Student: What is the target?

Tutor: It is RuvA from Alistipes, a Holliday junction branch migration protein, possibly just one domain of it.

Student: Here are the sequences.

Target: MYEYISGPVAEVAPAYAVIDAGGVGYYLHISLETFSAIEHTETARLYVHYVVREDAQLLYGFATKTERELFRHLISVSGVGGNTARMILSTYSPRELQGIITSGNAVLLKNVKGLGLKTAQKIIVELSGKLMAPGADDG

Starting binder, a 63-residue minibinder: SLEENEAREQRLLRLGREYGDEKDPETRRIFLEALRSALAGVPEARKMLEAELAARAARGEPQ

Predicted complex (target, then binder):
Amino acid sequence: MYEYISGPVAEVAPAYAVIDAGGVGYYLHISLETFSAIEHTETARLYVHYVVREDAQLLYGFATKTERELFRHLISVSGVGGNTARMILSTYSPRELQGIITSGNAVLLKNVKGLGLKTAQKIIVELSGKLMAPGADDG
Amino acid sequence: SLEENEAREQRLLRLGREYGDEKDPETRRIFLEALRSALAGVPEARKMLEAELAARAARGEPQ
């Protein structure tokens, strides 16, 4: 189980990063939020959410533990997979997303491609009591 | 604030210009869908993104 992967940024693009750790290149799926944080860095530490399936092993990377926590909350909702959660975190910053959820704004959440109103409402209902208010300032 | 919103819009448009030629179709699809979603409430900036993507297609670049 990977908590983080840290090292030189061998490759970075808006949807992924490759971190060189001990001569191993780790391909991590990232959001636009995380991309913006590491785009111009020589090294990075990405906090990991690791998914293992029969047909796949996926590393999701996050610049902050706060973003990883949001991702984990999002995928805990039925109908929200890793790609949908990454799309949500690419559409709204963590601060914006927390505000949308705590204010109950399903219409804004539905702006995310592939996210239906029913799923947006589930996200709000299931998560609105679990998130910090907007304006918390974590790196 | 207006300054934060404008900076975010310009960053997203820059990403479309700099990374719109991503060769892997699945990675490009996910990236472009994320950009379009992020600009959904900003129709003028979304229009600028779509114009850039159309110009790339006219030059024979992947969509």

Where does it sit?

Tutor: Two binder helices lie across target helices, loops and strands, from around Pro14 and Phe35 past Thr91 to Lys113. Every structure and binding outcome here is a prediction, with no measurement behind it. Mutated residues are always the binder's, and the partners they touch are the target's.

Student: Arg14 in the first helix forms a salt bridge with Glu39, and Ala38 in the second grazes Ser90 and Thr91. What happens to binding with Arg14Lys and Ala38Tyr?

Tutor: Predicted binding deteriorates, and no reliable pose emerges. Tyrosine may crowd the target, or lysine may bridge less well. The starting design remains the baseline.

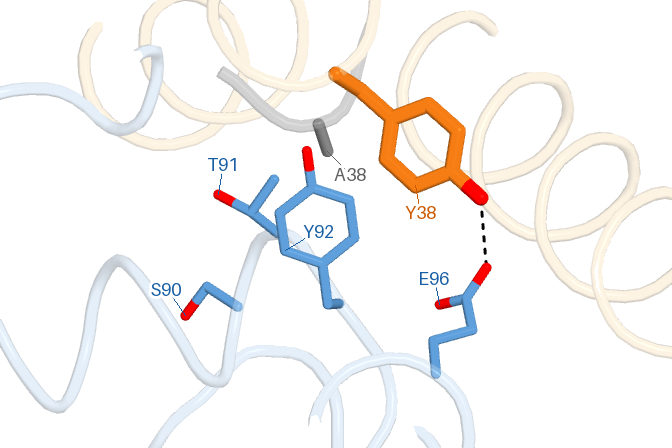
Ala38Tyr near Ser90 and Thr91, with the old side chain gray, the new one orange and target residues blue. Here and below, any dashes link polar atoms that lie close in one sampled model; the text follows the consensus of the predictions, so the two can differ.

Student: Glu44 and Ala45, in the second helix, have no steady partners. Can I order Glu44Leu with Ala45Ile without losing binding?

Tutor: Yes, binding is expected to improve, and this becomes the baseline. Leu44 packs against Leu108 and Asn111, and Ile45 against Tyr92. The added hydrophobic contact probably outweighs losing binder Ser37's hydrogen bond to Lys113 and binder Ala40's packing on Asn111.

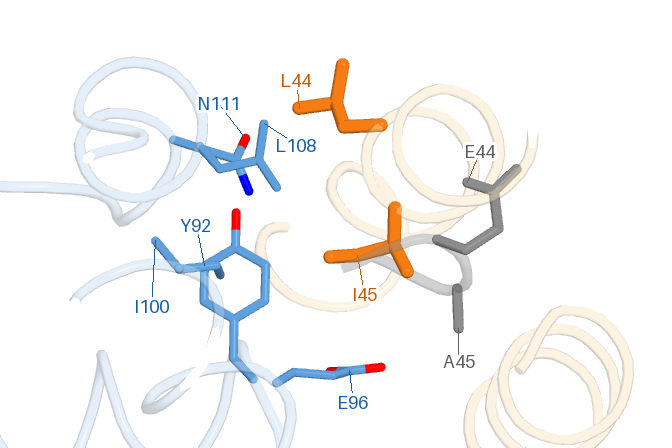
Glu44Leu and Ala45Ile near Tyr92, Leu108 and Asn111, with the old binder laid onto the new pose.

Student: Ala40 now just brushes Asn111. Does Ala40Lys give better affinity than the baseline?

Tutor: No, predicted affinity is about equal. Lysine rests against Asn111, apparently adding little, so alanine stays.

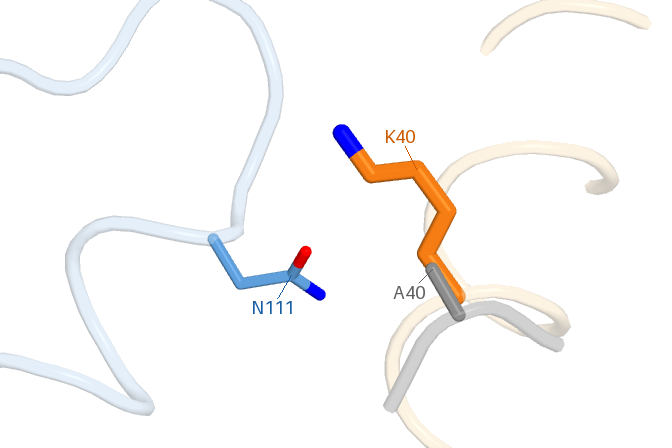
Ala40Lys beside Asn111.

Student: Glu33, in the second helix, only grazes Met87. What does Glu33Asp do?

Tutor: Modelled binding improves, so we keep it. Asp33 packs against Lys113 and forms a salt bridge with it, while binder Ser37 regains its hydrogen bond to that residue's backbone. The shorter side chain seems to place the charge better.

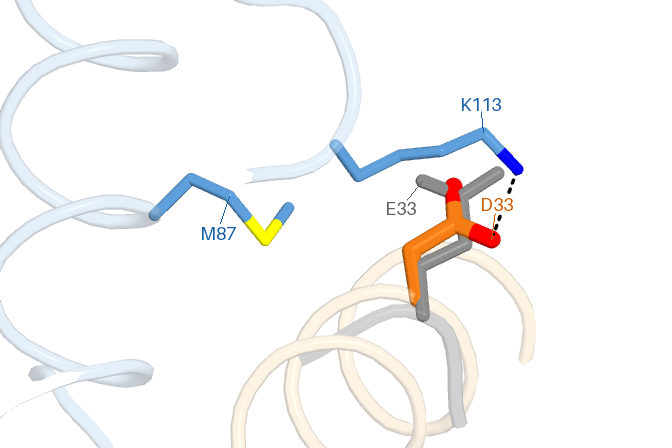
Glu33Asp with Met87 and Lys113.

Student: Leu12 in the first helix brushes Leu32, and Ala34 in the second packs against it. Is Leu12Val with Ala34Glu safe to order?

Tutor: No, predicted binding drops sharply, with no dependable pose, so both are discarded. A charge beside hydrophobic Leu32 could be costly, and valine may support the helix less well.

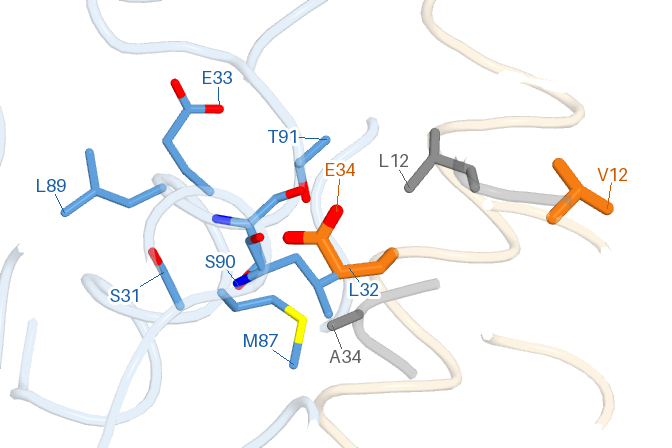
Leu12Val and Ala34Glu near Leu32, Met87 and Ser90, with the variant laid onto the earlier pose.

Student: Leu35 also grazes Leu32. Does pairing Ala34Glu with Leu35Glu raise affinity?

Tutor: No, computed affinity is poorer, and the baseline stands. Glu34 touches Leu32 and Met87, bridges to Arg86 and hydrogen-bonds to Ser90, while Glu35 still hardly reaches Leu32. Binder Ser37 loses its Thr91 packing and Lys113 bond. The new polar contacts may not repay putting two charges near a greasy surface.

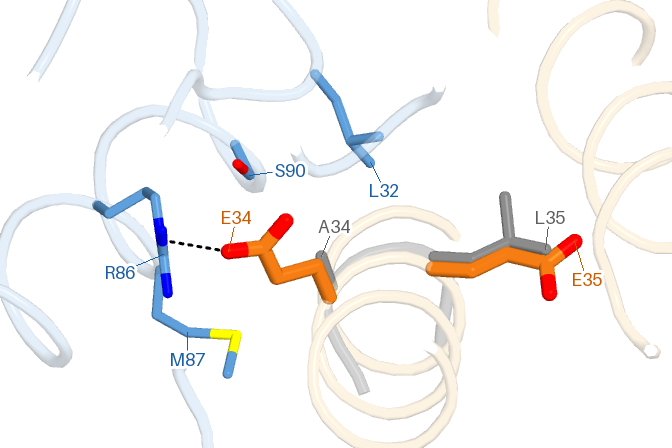
Ala34Glu and Leu35Glu with Leu32, Arg86, Met87 and Ser90.

Student: Ala38 packs against Thr91 in this baseline. What happens with Ala38Met?

Tutor: Predicted binding deteriorates badly, and no convincing pose remains. Together with the tyrosine round, that suggests little room here, so we keep alanine.

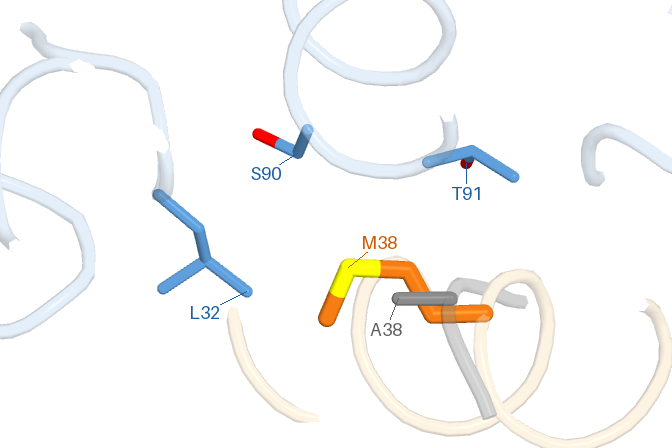
Ala38Met near Leu32, Ser90 and Thr91.

Student: Asp33 bridges to Lys113. Ser37 touches Thr91 and hydrogen-bonds with Asn111 and Lys113. Can I order Asp33Asn with Ser37Thr?

Tutor: No, expect a large drop, with no trustworthy pose. Asparagine removes the bridging charge and threonine adds a methyl in a possibly tight spot. Either could be responsible, and neither is kept.

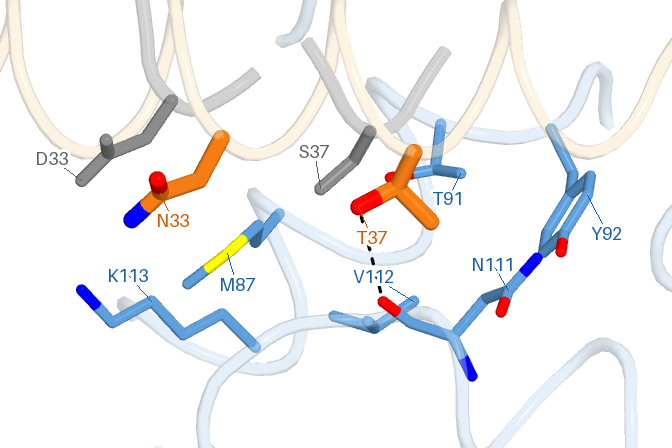
Asp33Asn and Ser37Thr with Thr91, Asn111 and Lys113.

Student: Val42, in the second helix, has no steady target contact. Does Val42Gln improve affinity?

Tutor: No, predicted affinity is far poorer and the pose is uncertain, so valine stays. Contacts don't explain this; perhaps valine supports the binder's own fold.

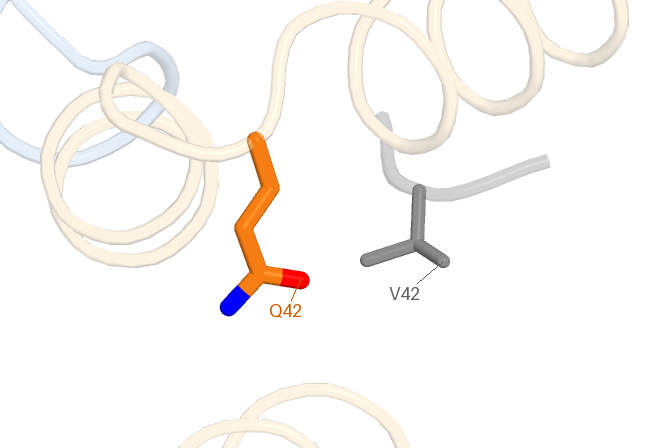
Val42Gln, laid onto the earlier pose, with no target residue close enough to draw.

Student: Tyr19, in the first helix, packs against Pro14 and Phe35 and hydrogen-bonds to Glu39. What follows from Tyr19Ile?

Tutor: Modelled binding deteriorates greatly, leaving no reliable pose. Isoleucine lacks the ring and hydroxyl that probably suit those partners, so tyrosine stays.

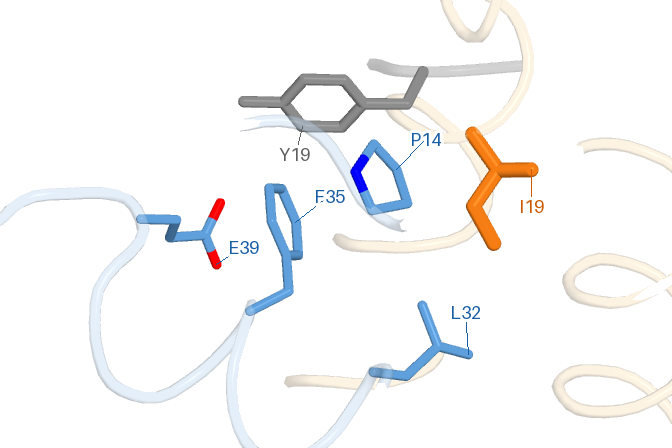
Tyr19Ile with Pro14, Phe35 and Glu39.

Student: Ala34 still packs against Leu32. Can I order Ala34Met without losing binding?

Tutor: Yes, predicted binding improves, giving a new baseline. Met34 reaches Ala15, Ser31, Leu32, Met87 and Ser90, plausibly filling a hollow with a flexible, uncharged chain. Binder Tyr19 adds contact with Ala13. Binder Arg8 trades a salt bridge to the target's Glu33, and bonds to the Ser90 and Thr91 backbones, for a bridge to Glu96.

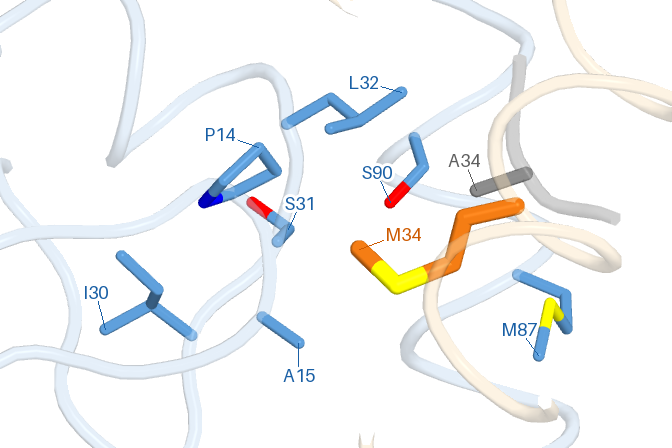
Ala34Met among Ala15, Ser31, Leu32, Met87 and Ser90.

Student: Glu4, in the first helix, has no steady partner, and Met48, in the second, brushes Leu108. Does Glu4Ala with Met48Glu give better affinity?

Tutor: Yes, computed affinity is better, and both carry forward. Ala4 has no steady partner either, Glu48 packs against Leu108, and binder Met34 loses Ser31. Glutamate's methylene groups may supply useful packing, but neither mutation can be credited alone.

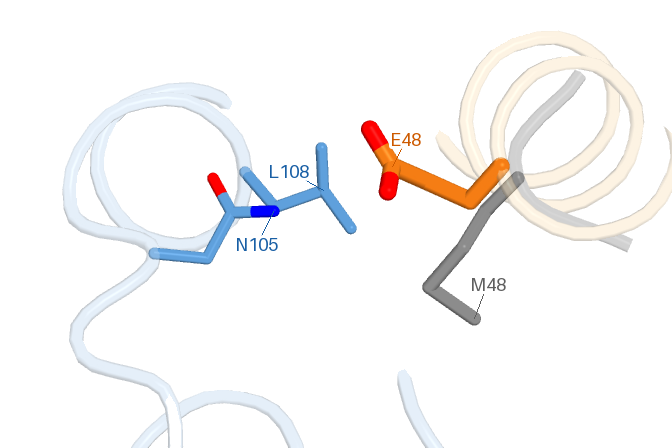
Met48Glu with Asn105 and Leu108.

Student: Val42 still has no steady partner. What happens with Val42Gln on this baseline?

Tutor: Predicted binding again deteriorates sharply, so it is dropped. Gln42 finds no partner. Elsewhere, binder Ser37 switches its bond from Thr91 to Lys113, Asp33 loses its salt bridge, and Ala40 replaces Leu44 against Asn111. That suggests an indirect effect on how the helix sits.

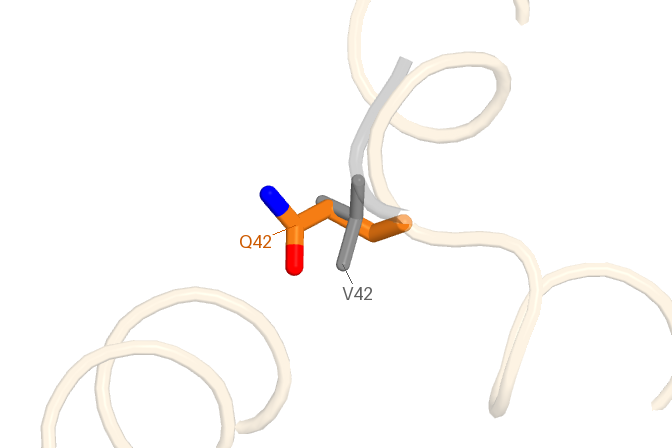
Val42Gln, with no target residue near enough to show.

Student: Glu22, in a loop, grazes Tyr16, and Phe31, in the second helix, packs against Pro14. Can I order Glu22Asp with Phe31Gln?

Tutor: No, binding is expected to drop, so the baseline stands. Asp22 has no steady partner, while Gln31 touches Pro14 and Ala15 and hydrogen-bonds to Ala15's backbone. An aromatic ring may suit proline better, though the loop mutation could contribute.

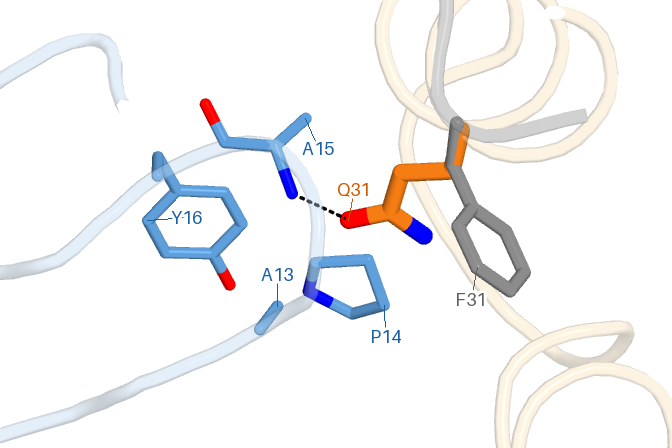
Phe31Gln with Pro14, Ala15 and Tyr16.

Student: Thr27, early in the second helix, packs against Tyr16. Does Thr27Val raise affinity?

Tutor: No, modelled affinity is about equal. The similarly shaped valine keeps that contact, so the hydroxyl seems unimportant. We stay with threonine.

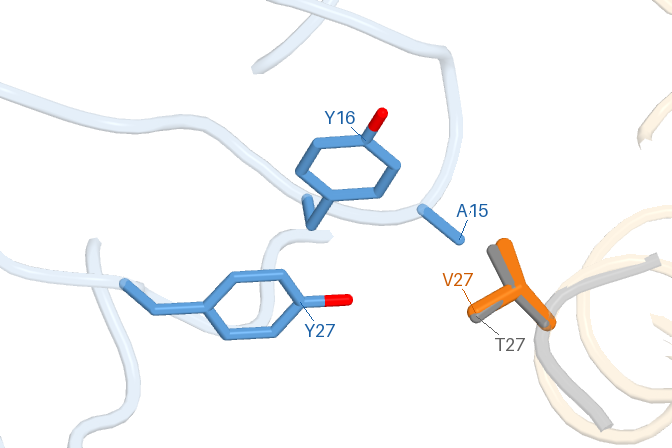
Thr27Val near Ala15, Tyr16 and Tyr27.

Student: Arg8, in the first helix, bridges to Glu96, and Glu48 packs against Leu108. What do Arg8Glu and Glu48Asp do?

Tutor: Predicted binding deteriorates greatly, and neither is kept. Glu8 has no steady contact, and Asp48 only skims Asn105 and Leu108. Reversing the charge near Glu96 and shortening the reach to Leu108 could both hurt.

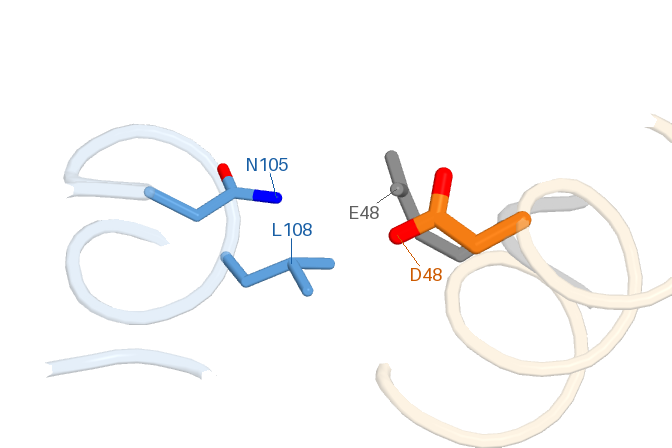
Glu48Asp with Asn105 and Leu108.

Student: Ala40 still just brushes Asn111. Can I order Ala40Lys on this baseline?

Tutor: Yes, predicted binding holds steady. Lysine packs against Asn111 and now hydrogen-bonds to its backbone, but a bond that probably competes with water may add little. The baseline keeps alanine.

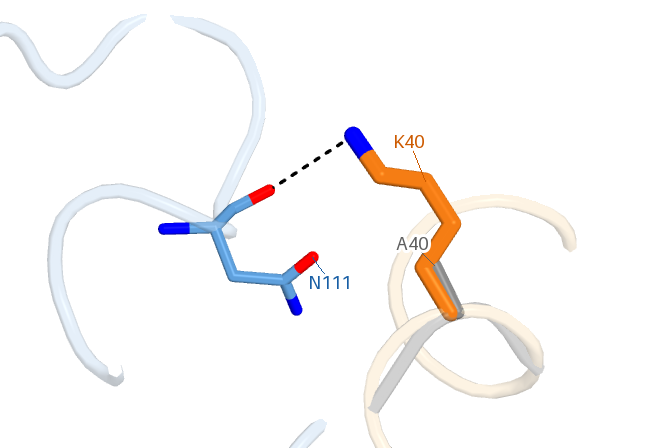
Ala40Lys next to Asn111.

Student: Arg8 pairs with Glu96, and Ile30, in the second helix, grazes Ala15, Asn83 and Arg86. Does Arg8Tyr with Ile30Leu give better affinity?

Tutor: No, computed affinity is much poorer, so both go. Tyr8 hydrogen-bonds to Ser90's backbone, and Leu30 only skims Asn83, Arg86 and Met87. The lost salt bridge is a likely cause, though this round doesn't isolate it.

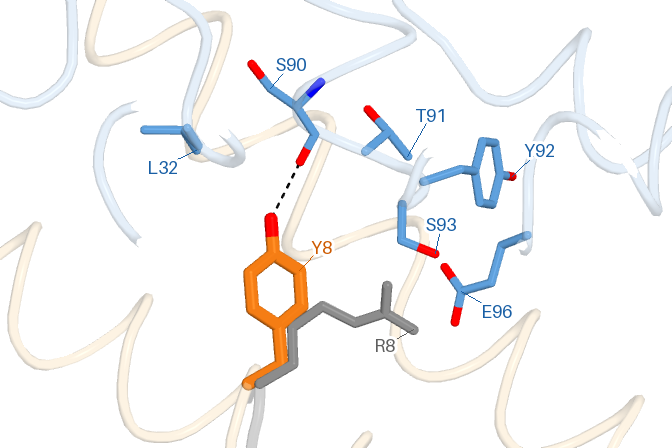
Arg8Tyr near Ser90, Thr91 and Glu96.

Student: What happens with Arg8Leu alone, at that same bridge to Glu96?

Tutor: Predicted binding deteriorates sharply, and arginine stays. Leu8 has no steady partner, binder Ser37 loses its Thr91 bond, and binder Glu48 loses its Leu108 packing, although new hydrogen bonds form elsewhere. Every variant replacing Arg8 fares badly, suggesting that its long, positive side chain anchors this end.

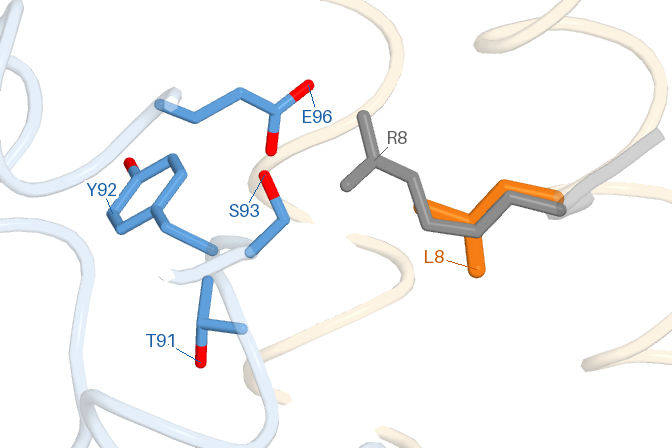
Arg8Leu near Thr91, Tyr92, Ser93 and Glu96.

Student: Which design is best overall?

Tutor: The one carrying Glu4Ala, Glu33Asp, Ala34Met, Glu44Leu, Ala45Ile and Met48Glu. It is predicted to bind far better than the start, and its modelled interface is confident.

Final binder: SLEANEAREQRLLRLGREYGDEKDPETRRIFLDMLRSALAGVPLIRKELEAELAARAARGEPQ

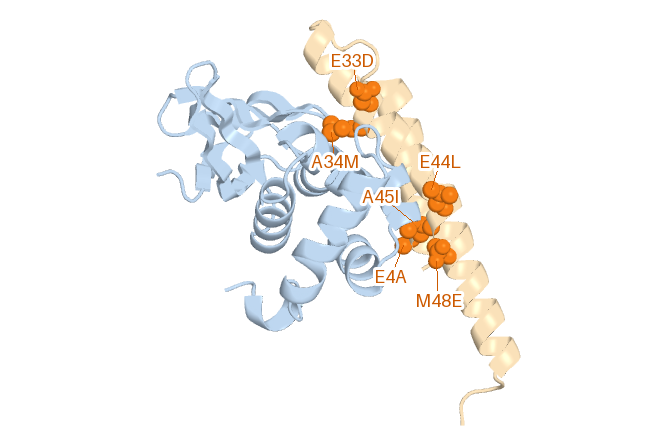
The final complex, with the target pale blue, the binder pale orange and the changed side chains as orange spheres.

Student: So what does this target want from a binder?

Tutor: The predictions favor hydrophobic packing flanked by salt bridges. On the binder, that means methionine at 34 reaching Leu32 and Met87, the Leu44 and Ile45 pair against Leu108 and Tyr92, and aromatic Tyr19, probably with Phe31, at Pro14. For charge, they favor arginine at 8 facing Glu96 and aspartate at 33 facing Lys113. The best design also retains binder Arg14 at Glu39, Leu15 at Phe35, Ser37 at Thr91 and Glu48 at Leu108, none of them tested alone.

Lysine at 40 and valine at 27 are tolerated. The predictions argue against bulk at 38, losing the arginine at 8 or the tyrosine at 19, and glutamine at 42, even though that position has no steady target contact. Glutamate at 34 also looks unfavorable, though it appears only in paired mutations.